Nanobody designs against a Pseudomonas YdaS family protein

The starting design was a 126-residue nanobody (VHH) that sat against the helices and an extended strand of its target, a YdaS family helix-turn-helix protein from Pseudomonas. All structures and outcomes here were computed, and none was measured in an assay.

Target: MTNIFSSLVDFFGGQVSTAKALGVTQGTVSGWTRGVHGCSADVALLAQLKTAGRFTAAQLRPSLADSLPTLDQTLTQSDEDDQSANTAVISSSAEGVSP

Starting nanobody: QVQLQESGGGLVQAGGSLRLSCAASGSISSDDSVGWYRQAPGKEREFVAGIISGDRTNYADSVKGRFTISRDNAKNTVYLQMNSLKPEDTAVYYCAVYVYRISSGPGTYRVFKTYWGQGTQVTVSS

The two are predicted to dock like this:
């Protein structure tokens, strides 16, 4: 089996379509499928959203499962908590708060 | 802040149909993604069906052709129509909403939230 990014590319219908959907370059997507590099946390979370959870952020970037357990969609049990049941905040600047 | 409540589960004979509903208390944007998942006892939770922005639908192979996901934006409700049910479809079914927000202000933040319902039991007897 090829890596999970090949399956993600098939989901979107090709490398160009995947790049467009996720806001990255085709070269970045090619690097994923060739195993040259992984995807960033924010791209993994976007892919989770853009596939309605068919590919989870933790599947695409395994470090998220260890570092940010509140990002793991399979652990969402506190929807009674009022403001951040499974919240991931990805800062684009130095002012950001990382989980 | 979105609160989700599933309904429509129950006991049904093989070959029968059920329609699950997932009512949201807050507004669901057309840009949000909504999915249905299921978990049978002793098994991993698995993806069943999803709606992505632009109304593209997506189904697990095991349910393709039998289940249909849809949404009614006026009612803030997502539906899963389940036809030709099999005993293998027995599980607790959960809806989930994936939300993406960009906060305004200095130092733009991207916020991802996942909201889950409490689950509704579907039991398919042979």
């Amino acid at each position: 089996m090829t890596n999970i990014f090949s399956s993600l590319v098939d989901f979107f219908g090709g490398q160009v379509s995947t790049a467009k959907a996720l806001g990255v370059t085709q070269g970045t997507v090619s690097g994923w499928t060739r195993g040259v590099h992984g995807c960033s946390a924010d791209v993994a979370l976007l892919a989770q959203l853009k596939t309605a959870g068919r590919f989870t952020a933790a599947q695409l970037r395994p470090s998220l499962a260890d570092s940010l357990p509140t990002l793991d969609q399979t652990l969402t049990q506190s929807d009674e908590d009022d403001q951040s049941a499974n919240t991931a905040v990805i800062s684009s600047s130095a002012e950001g708060v990382s989980p | 802040q979105v609160q989700l409540q599933e309904s429509g589960g129950g006991l049904v004979q093989a070959g029968g149909s059920l329609r699950l509903s997932c009512a949201a208390s807050g507004s669901i944007s057309s840009d949000d993604s909504v999915g249905w998942y299921r978990q049978a006892p002793g098994k991993e939770r698995e993806f069943v069906a999803g709606i992505i922005s632009g109304d593209r639908t997506n189904y697990a192979d095991s349910v393709k052709g039998r289940f249909t996901i849809s949404r009614d934006n006026a009612k803030n409700t997502v539906y899963l129509q389940m036809n030709s049910l099999k005993p293998e479809d027995t599980a607790v079914y959960y809806c989930a909403v994936y939300v993406y927000r960009i906060s305004s202000g200095p130092g733009t933040y991207r916020v991802f939230k996942t909201y889950w319902g409490q689950g509704t039991q579907v039991t398919v007897s042979s």

Numbering runs sequentially along each chain, without an antibody scheme. CDR3 paired backbone to backbone with target residues Asn86 to Ser92, while the nanobody's Ser33, Ile52 and Tyr98 gathered around the target's Gln48 to Gly53. Every mutation below was made in the nanobody, on the best design so far.

1. The first candidate combined Ile52Asp in CDR2 with Arg110Tyr, Phe112Ile and Tyr115Leu in CDR3. On the target, Ile52 had contacted Phe11, Lys50 and Thr51, Arg110 had formed a salt bridge with Asp42, and Phe112 had lain against Leu45, Leu46 and Ile90. Tyr115 had no stable partner. The set was predicted to impair binding, and no reliable pose emerged. Losing a charge pair and hydrophobic packing together may have been responsible.

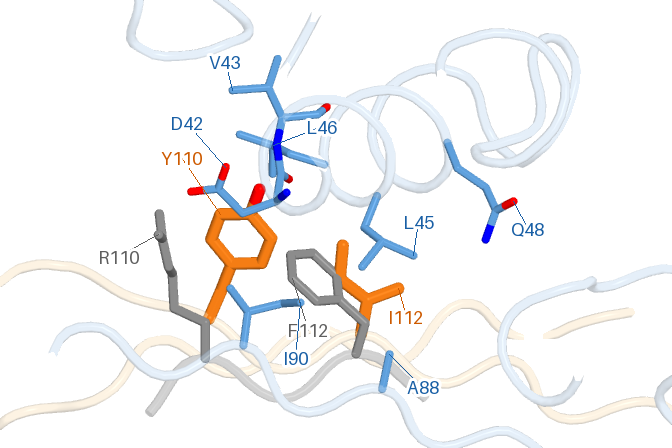
Arg110Tyr and Phe112Ile laid onto the earlier pose near target Asp42, Leu45, Leu46 and Ile90, with old side chains gray, new ones orange and target residues blue. Each close-up shows one of several predicted models, with close polar atoms joined by dashes; the text goes by what most predictions agree on, which may be fewer bonds.

2. Ile52Phe, Tyr98Val, Phe112Trp and Thr114Ile came together. Besides replacing Ile52 and Phe112, they removed Tyr98, which covered target Gln48, Leu49, Ala52 and Gly53, and Thr114, whose backbone bonded to target Asn86. The candidate underperformed in silico and could not be placed confidently. Valine probably covered less than tyrosine, but no mutation was tested alone.

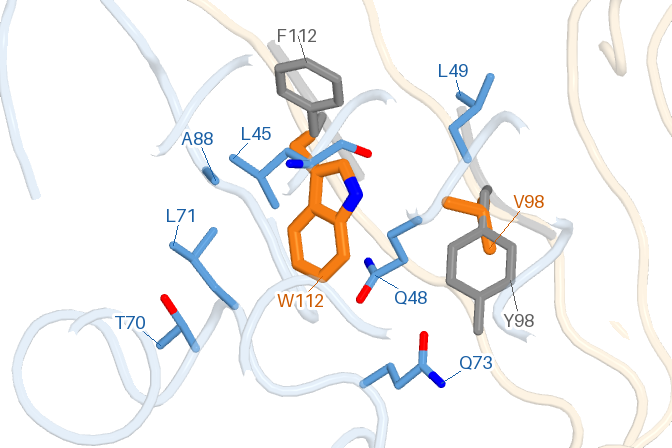
Phe112Trp and Tyr98Val laid onto the earlier pose near target Leu45, Gln48 and Leu49.

3. Val99Ile enlarged a CDR3 residue that only grazed target Leu49. Predicted binding stayed about the same. Isoleucine also just brushed Leu49, so the extra carbon apparently found little to fill.

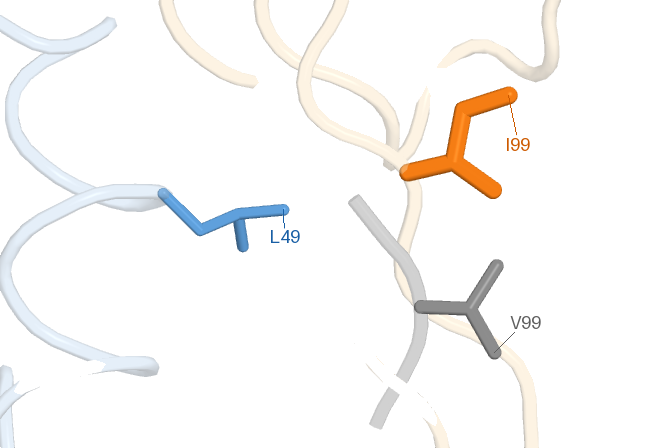
Val99Ile beside target Leu49.

4. Tyr109Glu replaced a CDR3 ring resting on target Val89 and Ser91. The modelled interaction was essentially unchanged. Glutamate kept both contacts in a shifted pose, suggesting that the ring was dispensable here.

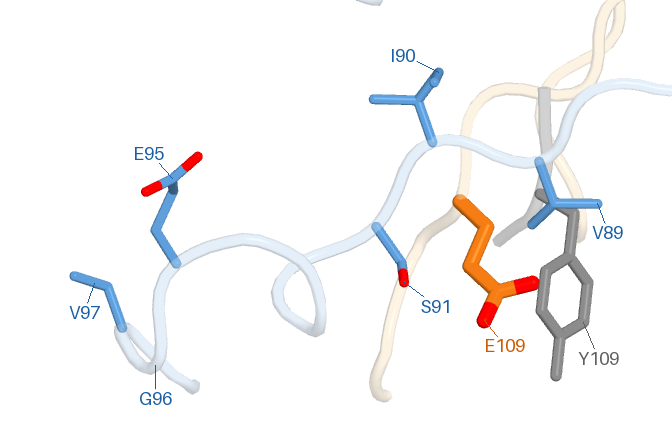
Tyr109Glu with target Val89, Ile90, Ser91 and Glu95.

5. Gly50Leu added a side chain in CDR2, where glycine lightly touched target Ala52. It was expected to hurt, and the model found no dependable pose. There was probably too little room for leucine.

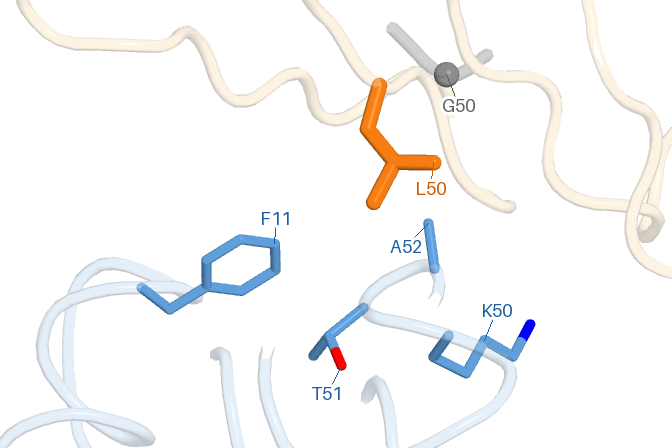
Gly50Leu with target Phe11, Lys50, Thr51 and Ala52.

6. Tyr98Arg, Pro106Ala, Thr108Ile and Tyr115Val all fell in CDR3. Tyr98 had covered the patch around target Leu49, Thr108 had bonded through its backbone to target Ser92, and the other two lacked stable contacts. The modelled interaction got weaker, with no trustworthy pose. A charge on that largely nonpolar patch was one possible cause.

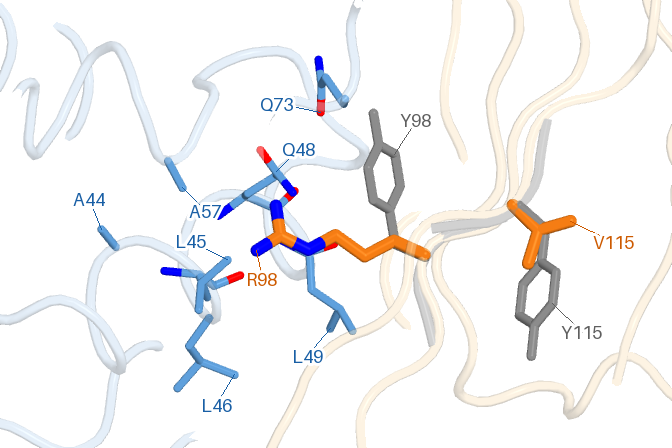
Tyr98Arg and Tyr115Val laid onto the earlier pose near target Leu45, Gln48 and Leu49.

7. Tyr109Gln put a neutral amide in place of the ring on target Val89 and Ser91. The candidate performed about as well as the best design so far in silico. The pose shifted and glutamine held no lasting contact, again suggesting that this packing contributed little.

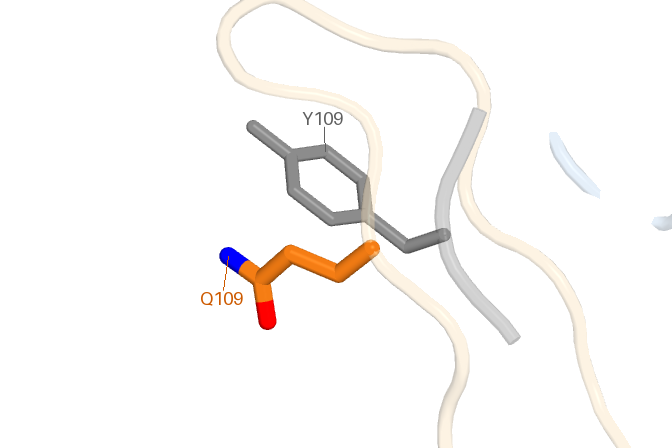
Tyr109Gln, with the old binder laid onto the new pose and no target residue close enough to draw.

8. Tyr59Phe removed a hydroxyl from a CDR2 residue whose backbone hydrogen-bonded to target Arg54. It was predicted to improve binding and was carried forward. Phe59 had no stable contact. Elsewhere, the nanobody's Tyr94 met target Leu75, and its Arg56 lost a hydrogen bond to the backbone of target Phe11. These changes did not clearly explain the gain.

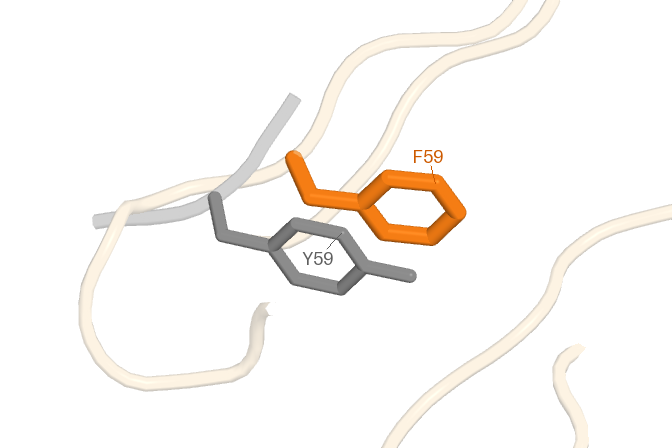
Tyr59Phe, with no target residue close enough to draw.

9. Gly107Arg changed a CDR3 glycine that had no regular target partner. The modelled interaction got stronger, and this became the best design so far. Arginine made no lasting contact either, but the pose shifted. Replacing a flexible glycine may have altered the loop's shape.

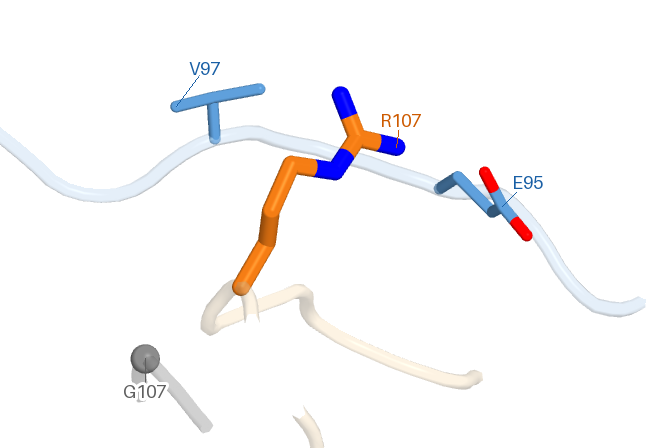
Gly107Arg with target Glu95 and Val97.

10. Phe59Tyr restored the hydroxyl at position 59, whose backbone bonded to target Arg54 in the current pose. The candidate underperformed by a wide margin in silico. Tyr59 lacked that bond in a shifted pose, although the nanobody's Ile52 gained contact with target Phe11 and Thr51. Phenylalanine was thus favored in both directions, probably through an indirect effect.

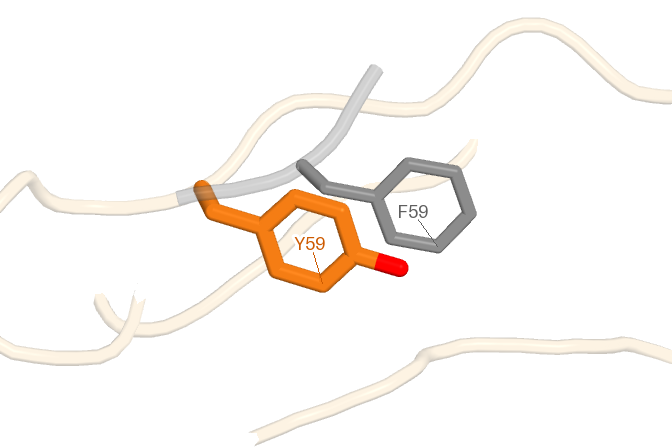
Phe59Tyr, with no target residue close enough to draw.

11. Tyr109Arg replaced a ring that now lay against target Glu95. It was predicted to impair binding. The pose moved, and arginine formed neither a salt bridge nor any other stable contact. Since glutamate and glutamine had been tolerated earlier, the added positive charge or the changed background may have mattered more than the lost ring.

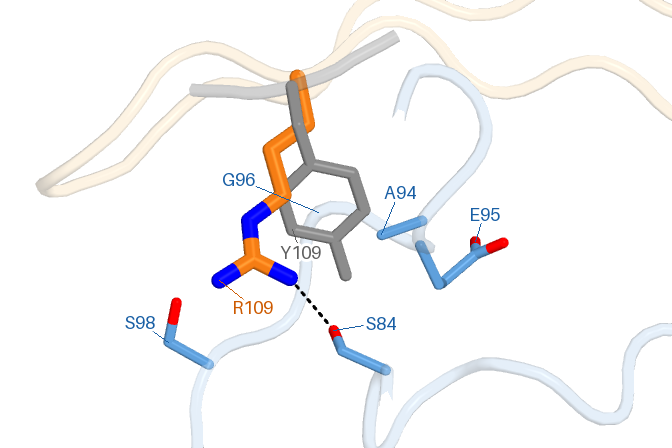
Tyr109Arg, with the old binder laid onto the new pose near target Ala94, Glu95 and Gly96.

12. Ser33Arg in CDR1 was combined with Asn58Ala, Thr108Phe and Thr114Ser. Ser33 had nestled against target Leu49 and Ala52, hydrogen-bonding to the Leu49 backbone. Asn58 had contacted target Phe11 and bonded to the Thr51 backbone, while Thr108 and Thr114 had grazed target Gly96 and Gln48, respectively. The set was expected to hurt badly and gave no reliable pose. Crowding at 33 and lost hydrogen bonding at 58 were plausible causes.

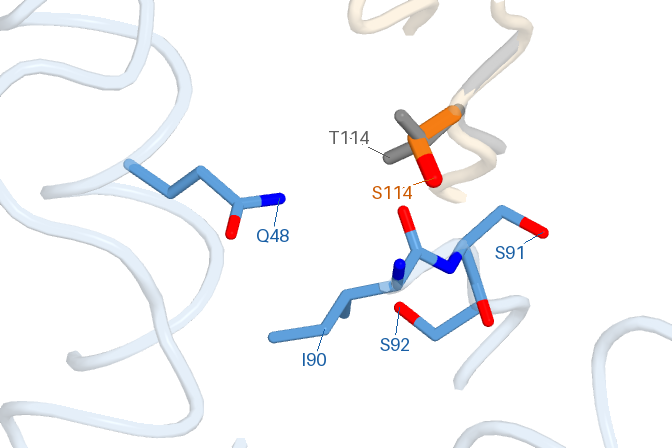
Thr114Ser laid onto the earlier pose near target Gln48, Ile90, Ser91 and Ser92.

13. Phe112Met replaced the ring lying on target Leu45 and Leu46. The modelled interaction got much weaker. Methionine still reached both leucines, but the nanobody took a different pose. A flexible chain probably anchored this hydrophobic patch less well than a flat, rigid ring.

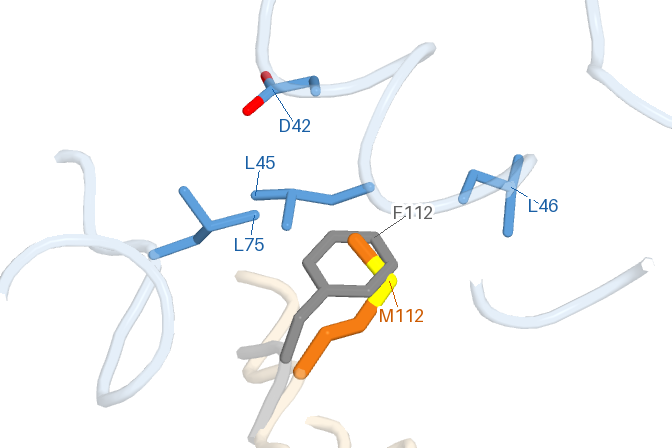
Phe112Met, with the old binder laid onto the new pose near target Asp42, Leu45, Leu46 and Leu75.

14. Ser33Thr, Val34Phe, Ile51Phe and Thr108Ser were made together. Ser33 had bonded to the backbone of target Leu49, Val34 and Ile51 had skimmed target Ala52, and Thr108 had brushed target Gly96. The candidate was predicted to impair binding severely, and its placement was uncertain. The new rings may have disturbed the nanobody's own core, since these positions usually face inward.

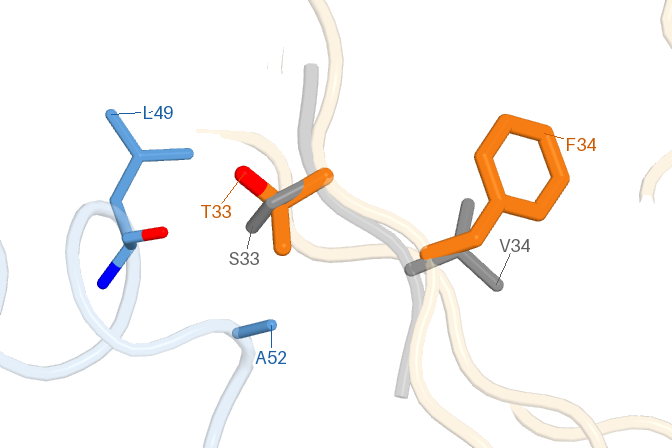
Ser33Thr and Val34Phe laid onto the earlier pose near target Leu49 and Ala52.

15. Thr114Asn altered a CDR3 residue in slight contact with target Gln48. It underperformed in silico. Asparagine gained a hydrogen bond to Gln48, but the pose shifted. Threonine's greater preference for strand geometry may have been worth more than the new bond.

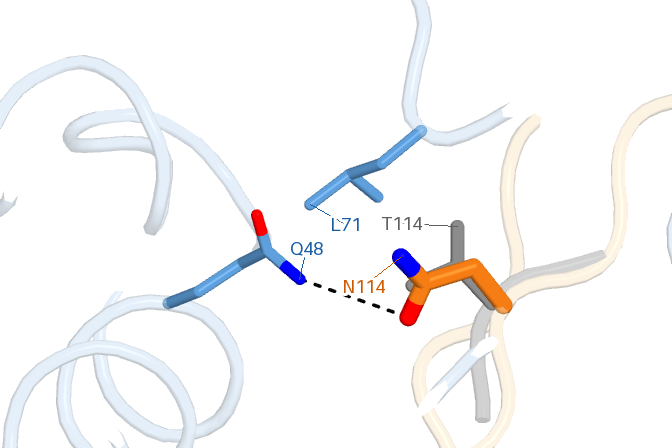
Thr114Asn, with the old binder laid onto the new pose near target Gln48 and Leu71.

16. Ile52Thr, Val99Thr, Val111Ile and Lys113Arg formed the next candidate. Ile52 had rested on target Lys50 and Ala52, Lys113 had grazed target Asp79, and neither valine held a stable contact. The candidate outperformed the best design so far in silico and replaced it. In a shifted pose, Thr52 met target Thr51 and Ala52, Thr99 brushed Leu49, Ile111 lay on Val89 and Arg113 on Thr87. The nanobody's Asn58 also gained a hydrogen bond to target Arg54. Closer packing along the target strand may have helped, but no single mutation could be credited.

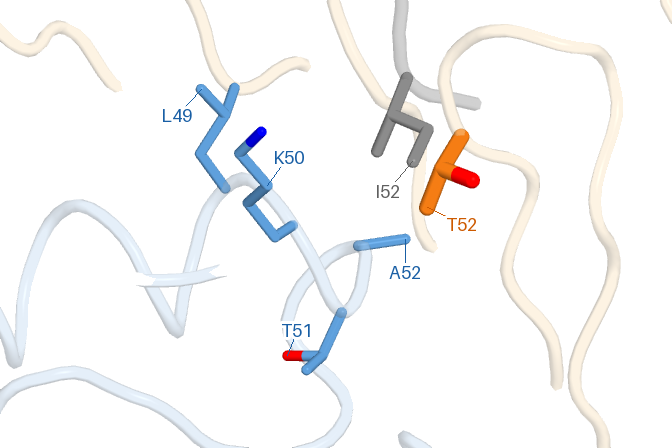
Ile52Thr with target Leu49, Lys50, Thr51 and Ala52.

17. This candidate carried Ile51Leu, Thr52Leu, Pro106Tyr and Phe112Leu. Ile51 had skimmed target Ala52, Thr52 had contacted Thr51 and Ala52, and Pro106 had no stable partner. Phe112 had covered target Leu45, Leu46 and Ile90, with a backbone bond to Ala88. The modelled interaction got far weaker. In a shifted pose, Leu52 added target Lys50, while Leu112 contacted Leu45, Leu46 and Leu49 and bonded to the Ile90 backbone instead. The nanobody's Ser33 lost its packing on Leu49. The strand pairing may have slipped without the ring, though the other mutations could have contributed.

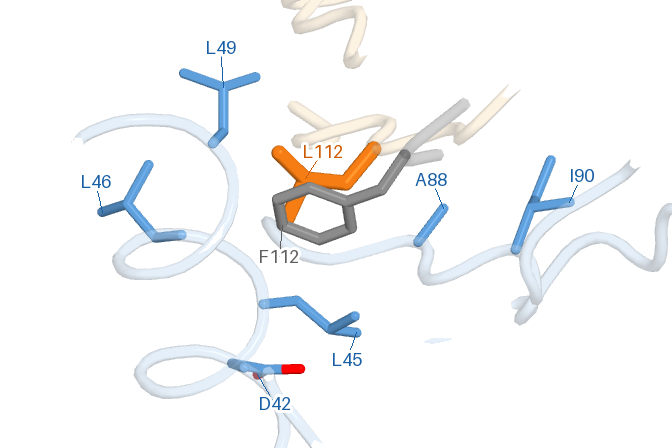
Phe112Leu with target Leu45, Leu46, Leu49, Ala88 and Ile90.

Candidate 16 was the best overall, carrying Ile52Thr, Tyr59Phe, Val99Thr, Gly107Arg, Val111Ile and Lys113Arg. It far outperformed the starting design in silico, with a moderately confident predicted interface.

Final nanobody: QVQLQESGGGLVQAGGSLRLSCAASGSISSDDSVGWYRQAPGKEREFVAGITSGDRTNFADSVKGRFTISRDNAKNTVYLQMNSLKPEDTAVYYCAVYTYRISSGPRTYRIFRTYWGQGTQVTVSS

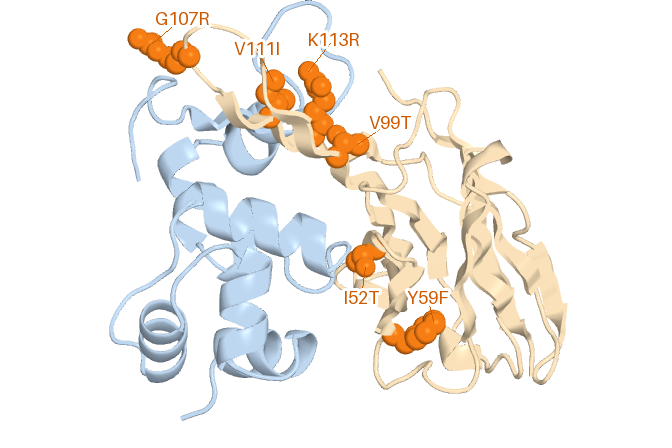
The whole final complex, with the target pale blue, the nanobody pale orange and side chains that differ from the start as orange spheres.

The predictions favored a CDR3 that paired with the target's strand through the backbones of Thr108, Arg110, Phe112 and Thr114. Phenylalanine at 112, covering target Leu45, Leu46 and Ile90, had the clearest support among the contacting side chains. The best design also kept a positive Arg110 against target Asp42, an aromatic Tyr98 and a small, polar Ser33 at target Leu49, and Asn58 by target Phe11 and Arg54, although these were only ever changed in groups. Away from stable side-chain contacts, Phe59 and Arg107 were preferred, while Thr52, Thr99, Ile111 and Arg113 were supported only as a set. The predictions argued against bulk at 50, tyrosine at 59, arginine at 109, asparagine at 114 and giving up the phenylalanine at 112.